Sequential changes to a 70-residue minibinder against a bacterial ATP synthase subunit

The target is the ATP synthase F1 complex delta/epsilon subunit N-terminal domain-containing protein, from Bacteria. Every structure and every judgement of binding described here was computed by a model, and none was measured.

Target sequence: MINCIITSFKKTIVYKNVQNIILPAFSGQMQILPGHAESFILLRKGNIFLRQLNKEDEIIQNINGECHIKNDVVTIIL

Starting binder, the first baseline: GIPPTAKVSKKELKKLLKKVKPKSSEGRRIKRFLKFVLENMGEDEDGEGEAEFASAEQLEEIKAEVEKNQ

The two are predicted to dock like this:
Amino acid sequence: MINCIITSFKKTIVYKNVQNIILPAFSGQMQILPGHAESFILLRKGNIFLRQLNKEDEIIQNINGECHIKNDVVTIIL
Amino acid sequence: GIPPTAKVSKKELKKLLKKVKPKSSEGRRIKRFLKFVLENMGEDEDGEGEAEFASAEQLEEIKAEVEKNQ
């Protein structure tokens, strides 16, 4: 499972038990699954989708954020 | 095709960060991203290390924006 940490200038929210994440990466949509290698990603405008076990998907709007993936922790700065 | 990731040394990241000027919104965005990478990349011995970007296309676009925003 993935832990996803999303930070904006106002707040930080932690989503635990995330099954997958879909990111609007510069080269297109990118799916992050558990086991993804460490990466730095510059995001483009678009929605971030978080799928959590037994929960409704979270949809988060991104304008110009960035992302770091390491050891199943996905950190997103909006 | 290739899922080409791009590895960038800490030294090169610092060079790019010095080049980019925050005069435009894109320059500010790139500067912020480079700082984010430097702050979150692993540190080997004397501050050496590599960061892996999601694609070579992303790295080339970042370099092009840096050149445009010097």

The first mutant combines two changes, Phe33Met and Ser55His. Phe33 sits on the binder's second helix, where its ring lies against the target's Phe40, Ile41, Leu42 and Glu66. Ser55 is in the loop before the third helix and has no steady contact with the target. The mutant is predicted to impair binding, so the baseline is unchanged. Met33 keeps its contacts with Leu42 and Glu66 but loses those with Phe40 and Ile41. His55 does find partners, hydrogen bonding to the target's Ser27 and resting against Ser27 and Met30. A plausible reading is that the flexible, non-aromatic methionine covers the target's nonpolar surface less well than phenylalanine, and that the new histidine contacts do not make up for it. Because the changes came together, their separate effects remain unknown.

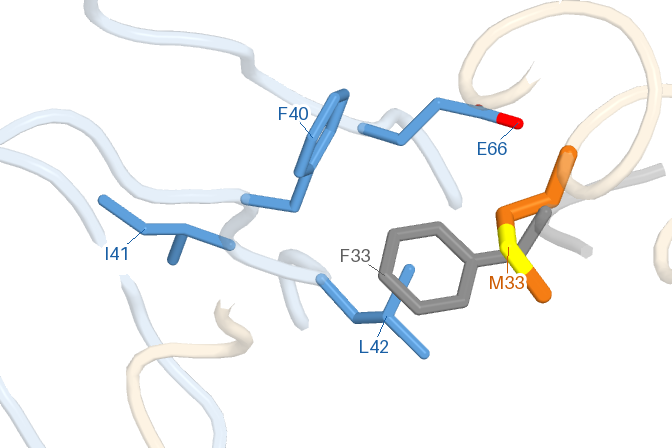
Close-up of Phe33Met, with the old side chain in gray, the new one in orange and the target's Phe40, Ile41, Leu42 and Glu66 in blue. Here and below, any dashes link polar atoms that lie close in one sampled model; the text counts only contacts that most of the models share.

The next mutant carries Phe33Tyr alone. This is a conservative change on paper: the ring stays and a hydroxyl group is added at its tip. The residue it replaces touches the same four target residues, Phe40, Ile41, Leu42 and Glu66. The predicted effect is strongly negative, and the baseline stays. The model does not settle on a reliable placement for this mutant, so its contacts cannot be read. The likely problem is the hydroxyl, a polar group that would have to be accommodated in a largely nonpolar contact.

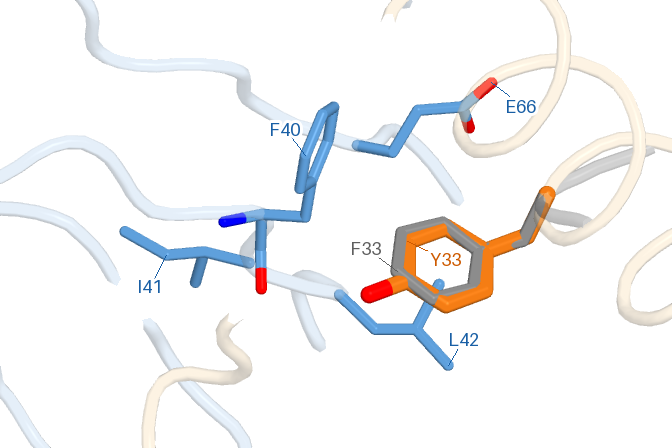
Close-up of Phe33Tyr, with the target's Phe40, Ile41, Leu42 and Glu66.

Pro3Asp moves to the other end of the chain, in the loop that precedes the first helix. Pro3 has no steady contact with the target. The change replaces a rigid, nonpolar residue with a small, negatively charged one. The modelled interface improves, and the Asp3 mutant becomes the baseline. Asp3 has no steady target contact either, so the contacts do not explain the gain.

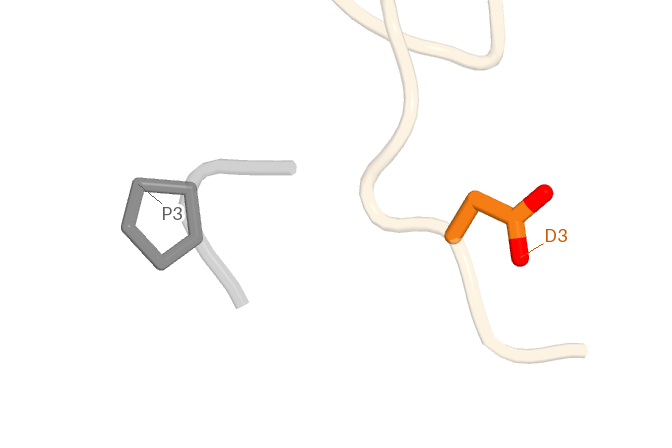
Close-up of Pro3Asp, with the old binder laid onto the new pose and no target residue close enough to be drawn.

Phe53Lys alters the binder's second strand, which runs beside the target strand containing Phe40. In the baseline, the ring of Phe53 rests against the target's Phe40. The mutant puts a long, positively charged chain in its place. Binding is predicted to be severely impaired, and the Asp3 baseline is kept. No trustworthy arrangement of the mutant emerges, so there are no new contacts to describe. The probable cause is the loss of an aromatic, nonpolar surface facing Phe40, which a charged lysine does not replace.

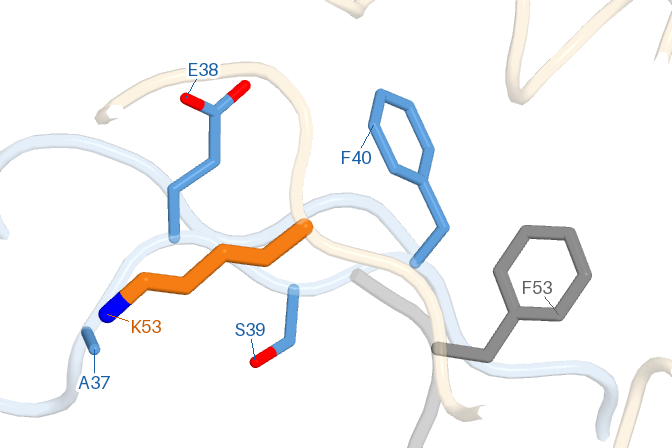
Close-up of Phe53Lys, with the variant laid onto the earlier design's pose and the target's Ala37, Glu38, Ser39 and Phe40.

Phe53Ala tests the same position without adding charge. The same contact with the target's Phe40 is at stake, but here the ring is cut back to a single methyl group. The modelled interface again deteriorates by a large margin, and the baseline does not move. This mutant also lacks a dependable pose. Alanine is nonpolar, so charge cannot be the whole difficulty at this position; the missing bulk of the ring is the likelier common factor.

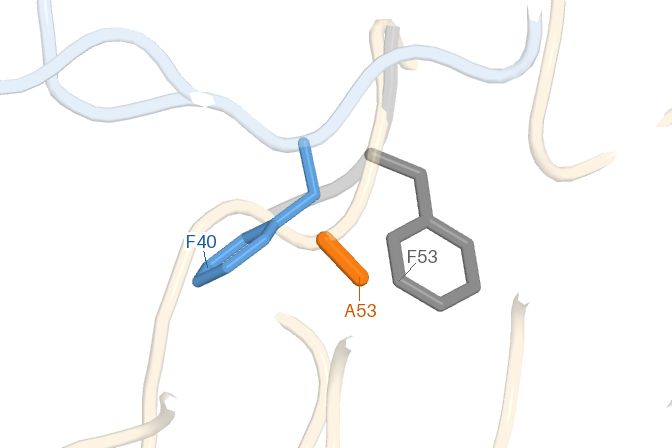
Close-up of Phe53Ala, with the target's Phe40.

The following mutant pairs Thr5Pro with Glu52Val. Thr5 is in the loop before the first helix and has no steady target contact. Glu52 lies on the second strand, where its backbone hydrogen bonds with the backbone of the target's Phe40. The mutant is predicted to improve binding, and both changes enter the baseline. Pro5 still makes no steady contact, while Val52 preserves the backbone pairing with Phe40. Elsewhere, the binder's Glu57 and Gln58 now reach the target's Phe26, although Gln58 gives up its contact with Ile41. Valine's branched side chain is well suited to a strand, which may steady this edge, but nothing here separates its contribution from that of Pro5.

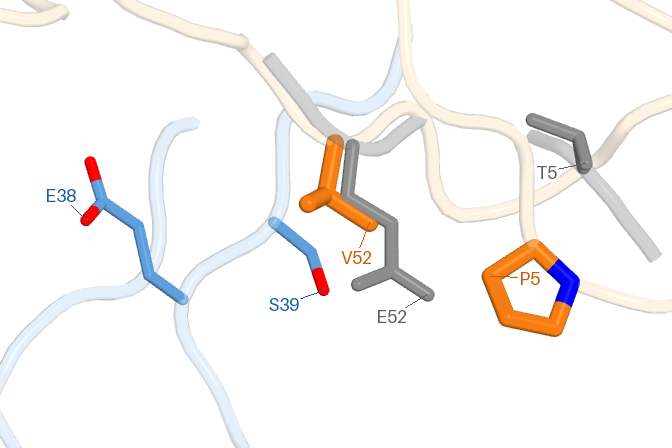
Close-up of Glu52Val and Thr5Pro, with the target's Glu38 and Ser39.

Phe33Arg and Ala51Leu are then introduced together. Phe33 still covers Phe40, Ile41, Leu42 and Glu66 of the target, and Ala51, on the second strand, lies against Phe40. One change swaps an aromatic ring for a long, positively charged chain; the other enlarges a small residue. The predicted effect is strongly negative, and the baseline stands. The model offers no reliable pose. Arginine's charge is a poor match for the nonpolar residues that Phe33 covers, even with the target's Glu66 nearby, but this mutant cannot show how much of the loss belongs to Ala51Leu.

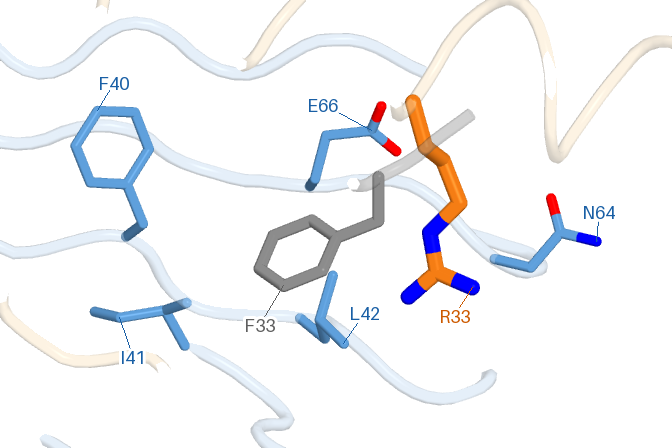
Close-up of Phe33Arg, with the target's Phe40, Ile41, Leu42, Asn64 and Glu66.

Glu57Lys reverses a charge on the binder's third helix. Glu57 rests against the target's Phe26. The mutant is predicted to bind better, and Lys57 joins Asp3, Pro5 and Val52 in the baseline. Lys57 keeps the contact with Phe26, and the binder's Asp3 now hydrogen bonds to the target's Ser27. One possible reason is that lysine's longer hydrocarbon chain is a better neighbor for a phenylalanine ring than glutamate's shorter, acidic one.

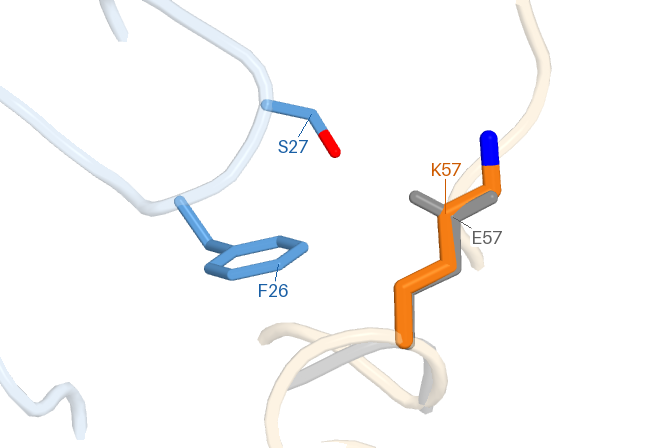
Close-up of Glu57Lys, with the target's Phe26 and Ser27.

The next mutant makes two changes on the second helix, Arg29Thr and Phe33Ile. Arg29 lies against the target's Leu42, and its side chain hydrogen bonds to the backbone of Leu43 and to Asn64. Phe33 retains its four contacts with Phe40, Ile41, Leu42 and Glu66. The modelled interface deteriorates sharply, so the baseline remains in place. Once more there is no dependable pose from which to read new contacts. Threonine is too short to reach as far as arginine, and isoleucine is nonpolar but has no ring, so either change could plausibly cost binding; their shares cannot be told apart.

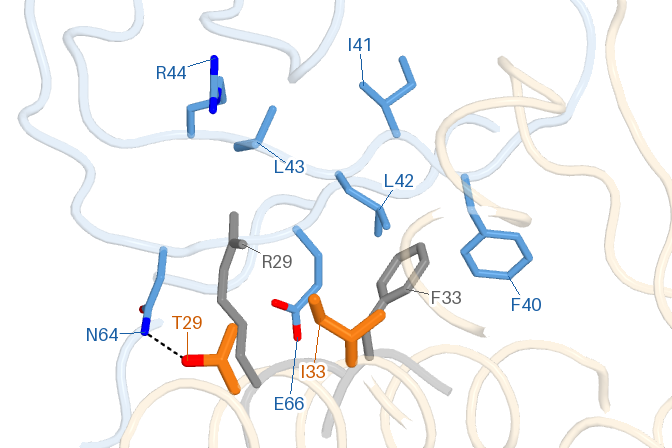
Close-up of Phe33Ile and Arg29Thr, with the target's Phe40, Ile41, Leu42, Leu43, Arg44, Asn64 and Glu66.

Ile62Leu is a subtle change on the third helix, exchanging one nonpolar side chain for another of the same size but different branching. Ile62 makes only marginal contact with the target's Leu42. Binding is nevertheless predicted to be greatly impaired, and the baseline is retained. Leu62 has the same marginal contact with Leu42, while the hydrogen bond between the binder's Asp3 and the target's Ser27 disappears. These small differences do not account for so large a loss.

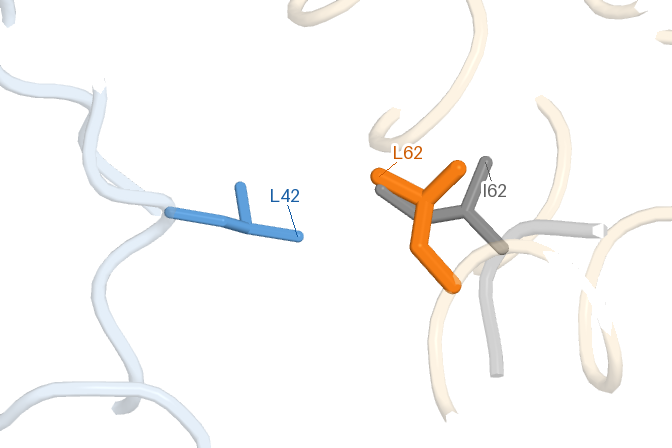
Close-up of Ile62Leu, with the target's Leu42.

Phe33Tyr is now made again, this time on the baseline with Asp3, Pro5, Val52 and Lys57. Phe33 has the same partners as before: the target's Phe40, Ile41, Leu42 and Glu66. The predicted effect is still strongly negative, and the baseline holds. Here, however, the mutant can be placed. Tyr33 touches Ile41, Leu42 and Glu66 but no longer Phe40, while the binder's Ile62 gains contact with Leu42. The added hydroxyl probably disturbs the fit of the ring against this mostly nonpolar patch.

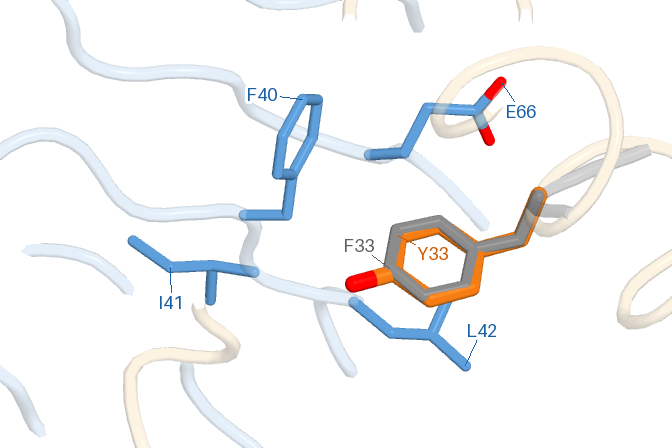
Close-up of Phe33Tyr on the later baseline, with the target's Phe40, Ile41, Leu42 and Glu66.

Gln58Ser shortens a polar side chain on the third helix. Gln58 lies against the target's Phe26 and Leu42, and its side chain hydrogen bonds to the backbone of Leu42. The mutant is predicted to impair binding, and the baseline keeps its glutamine. Ser58 still meets Phe26 but loses both the contact and the hydrogen bond with Leu42, although the binder's Ile62 now touches Leu42. Serine is polar too, so its shorter reach is the likely shortcoming.

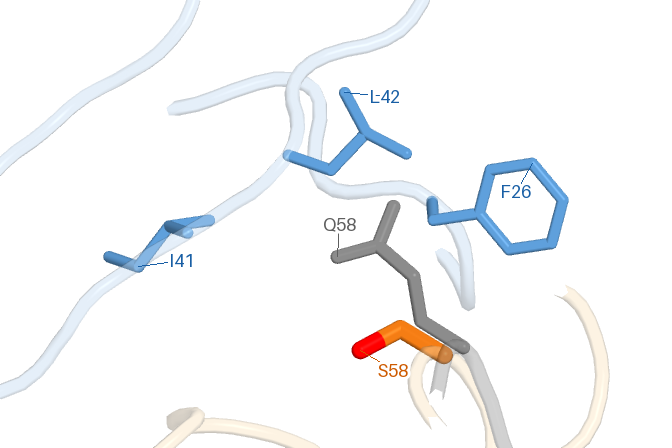
Close-up of Gln58Ser, with the target's Phe26, Ile41 and Leu42.

Ala51Leu returns, now as a single change. Ala51 sits on the second strand with its small side chain against the target's Phe40. The modelled interface worsens by a wide margin, and the baseline is unaltered. Leu51 still touches Phe40, and the side chain of the binder's Gln58 gains a hydrogen bond to the backbone of Phe40. Against that, Asp3 loses its contacts with Ser27, and Arg29 no longer rests on Leu42. The larger leucine may simply crowd a space that suits alanine. The change is thus predicted to be harmful without any help from a second one.

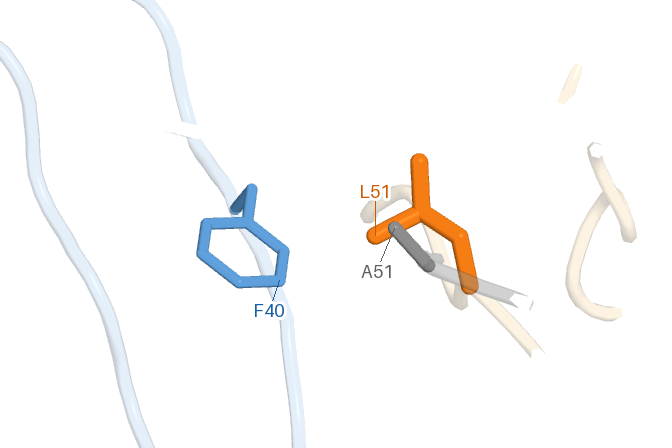
Close-up of Ala51Leu, with the target's Phe40.

Glu61Asp keeps the negative charge on the third helix but shortens the side chain by one carbon. Glu61 rests against the target's Phe26. Binding is predicted to be much weaker, so the baseline persists. Asp61 remains in contact with Phe26, but the binder's Gln58 loses its own contact with that residue, and Asp3 no longer lies against Ser27. Since the charge is the same, the reduced length is the likely source of the trouble, though the surviving contact leaves the size of the effect only partly explained.

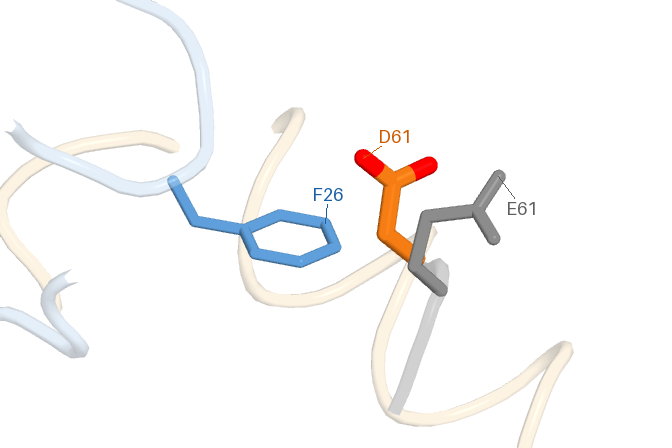
Close-up of Glu61Asp, with the target's Phe26.

Phe53Lys is also repeated on the later baseline, where Phe53 still faces the target's Phe40. The predicted effect is again strongly negative, and the baseline keeps its phenylalanine. As before, the mutant has no reliable pose. The outcome fits the earlier inference that this position needs a bulky aromatic surface, which neither lysine nor alanine supplies.

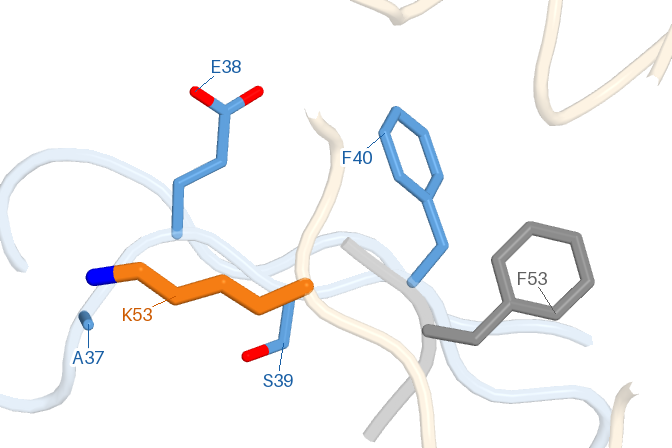
Close-up of Phe53Lys on the later baseline, with the variant laid onto the earlier design's pose and the target's Ala37, Glu38, Ser39 and Phe40.

Lys57Leu removes the positive charge on the third helix and puts a branched, nonpolar side chain in its place. Lys57 lies against the target's Phe26. Predicted binding is essentially unchanged, and the baseline keeps Lys57. Leu57 also touches Phe26, while the contact between the binder's Phe53 and the target's Phe40 is no longer seen. That leucine does about as well suggests that a positive charge is not essential here and that nonpolar contact with Phe26 may be enough.

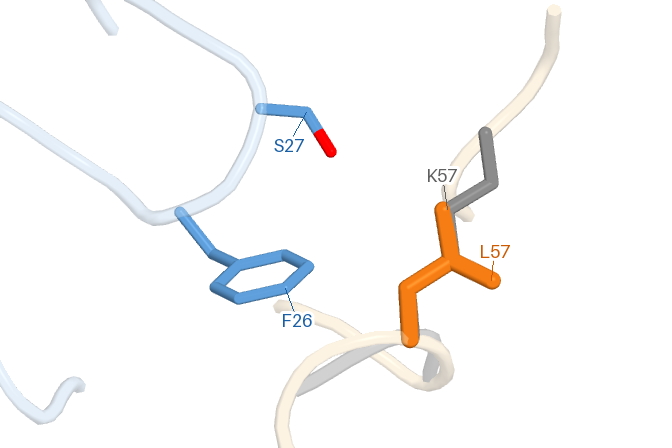
Close-up of Lys57Leu, with the target's Phe26 and Ser27.

The best design overall is therefore the Glu57Lys mutant, which carries Pro3Asp, Thr5Pro, Glu52Val and Glu57Lys. It is predicted to bind far better than the starting binder, and its modelled interface is confident.

Final binder: GIDPPAKVSKKELKKLLKKVKPKSSEGRRIKRFLKFVLENMGEDEDGEGEAVFASAKQLEEIKAEVEKNQ

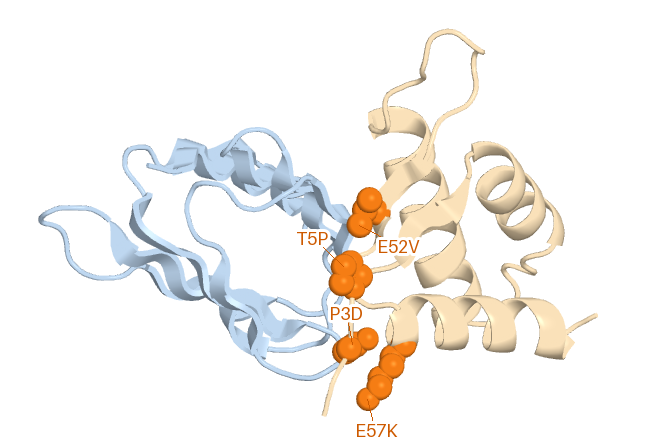
The whole final complex, with the target in pale blue, the binder in pale orange and the side chains that differ from the start shown as orange spheres.

The predictions favor a binder built around the target's Phe40 and its neighbors Ile41 and Leu42. Position 33 of the binder calls for phenylalanine. Tyrosine is unfavorable there on two baselines, and methionine, arginine and isoleucine all appear in losing mutants, though each alongside a second change. Position 53 also calls for phenylalanine, since neither a charged lysine nor a small alanine is tolerated. Between them, position 51 should stay small: leucine is harmful there even as a single change. The strand backbone at positions 52 and 54 pairs with the backbone of Phe40 and should be preserved. Valine at position 52 is compatible with that pairing, but its benefit cannot be separated from that of proline at position 5.

Around this core, the modelled interface includes a salt bridge from the binder's Arg32 to the target's Glu66, hydrogen bonds from Arg29 to Asn64 and the backbone of Leu43, and broad nonpolar contact from Phe36. Arg32 and Phe36 were never changed, and Arg29 was changed only together with Phe33, so their importance is inferred from contacts alone.

On the third helix, the target's Phe26 favors side chains with reach. Position 57 does better with lysine than with glutamate, and leucine is about equal to lysine. Position 58 favors glutamine, long enough to hydrogen bond to the backbone of Leu42, over serine. Position 61 favors glutamate over the shorter aspartate, and position 62 favors isoleucine over leucine for reasons the contacts do not reveal. Aspartate at position 3 is also favored; it had no steady contact when introduced, but it meets the target's Ser27 in the final design. What to avoid, then, is polarity or lost bulk at the two key phenylalanines, added bulk at position 51, and shortened side chains at positions 58 and 61.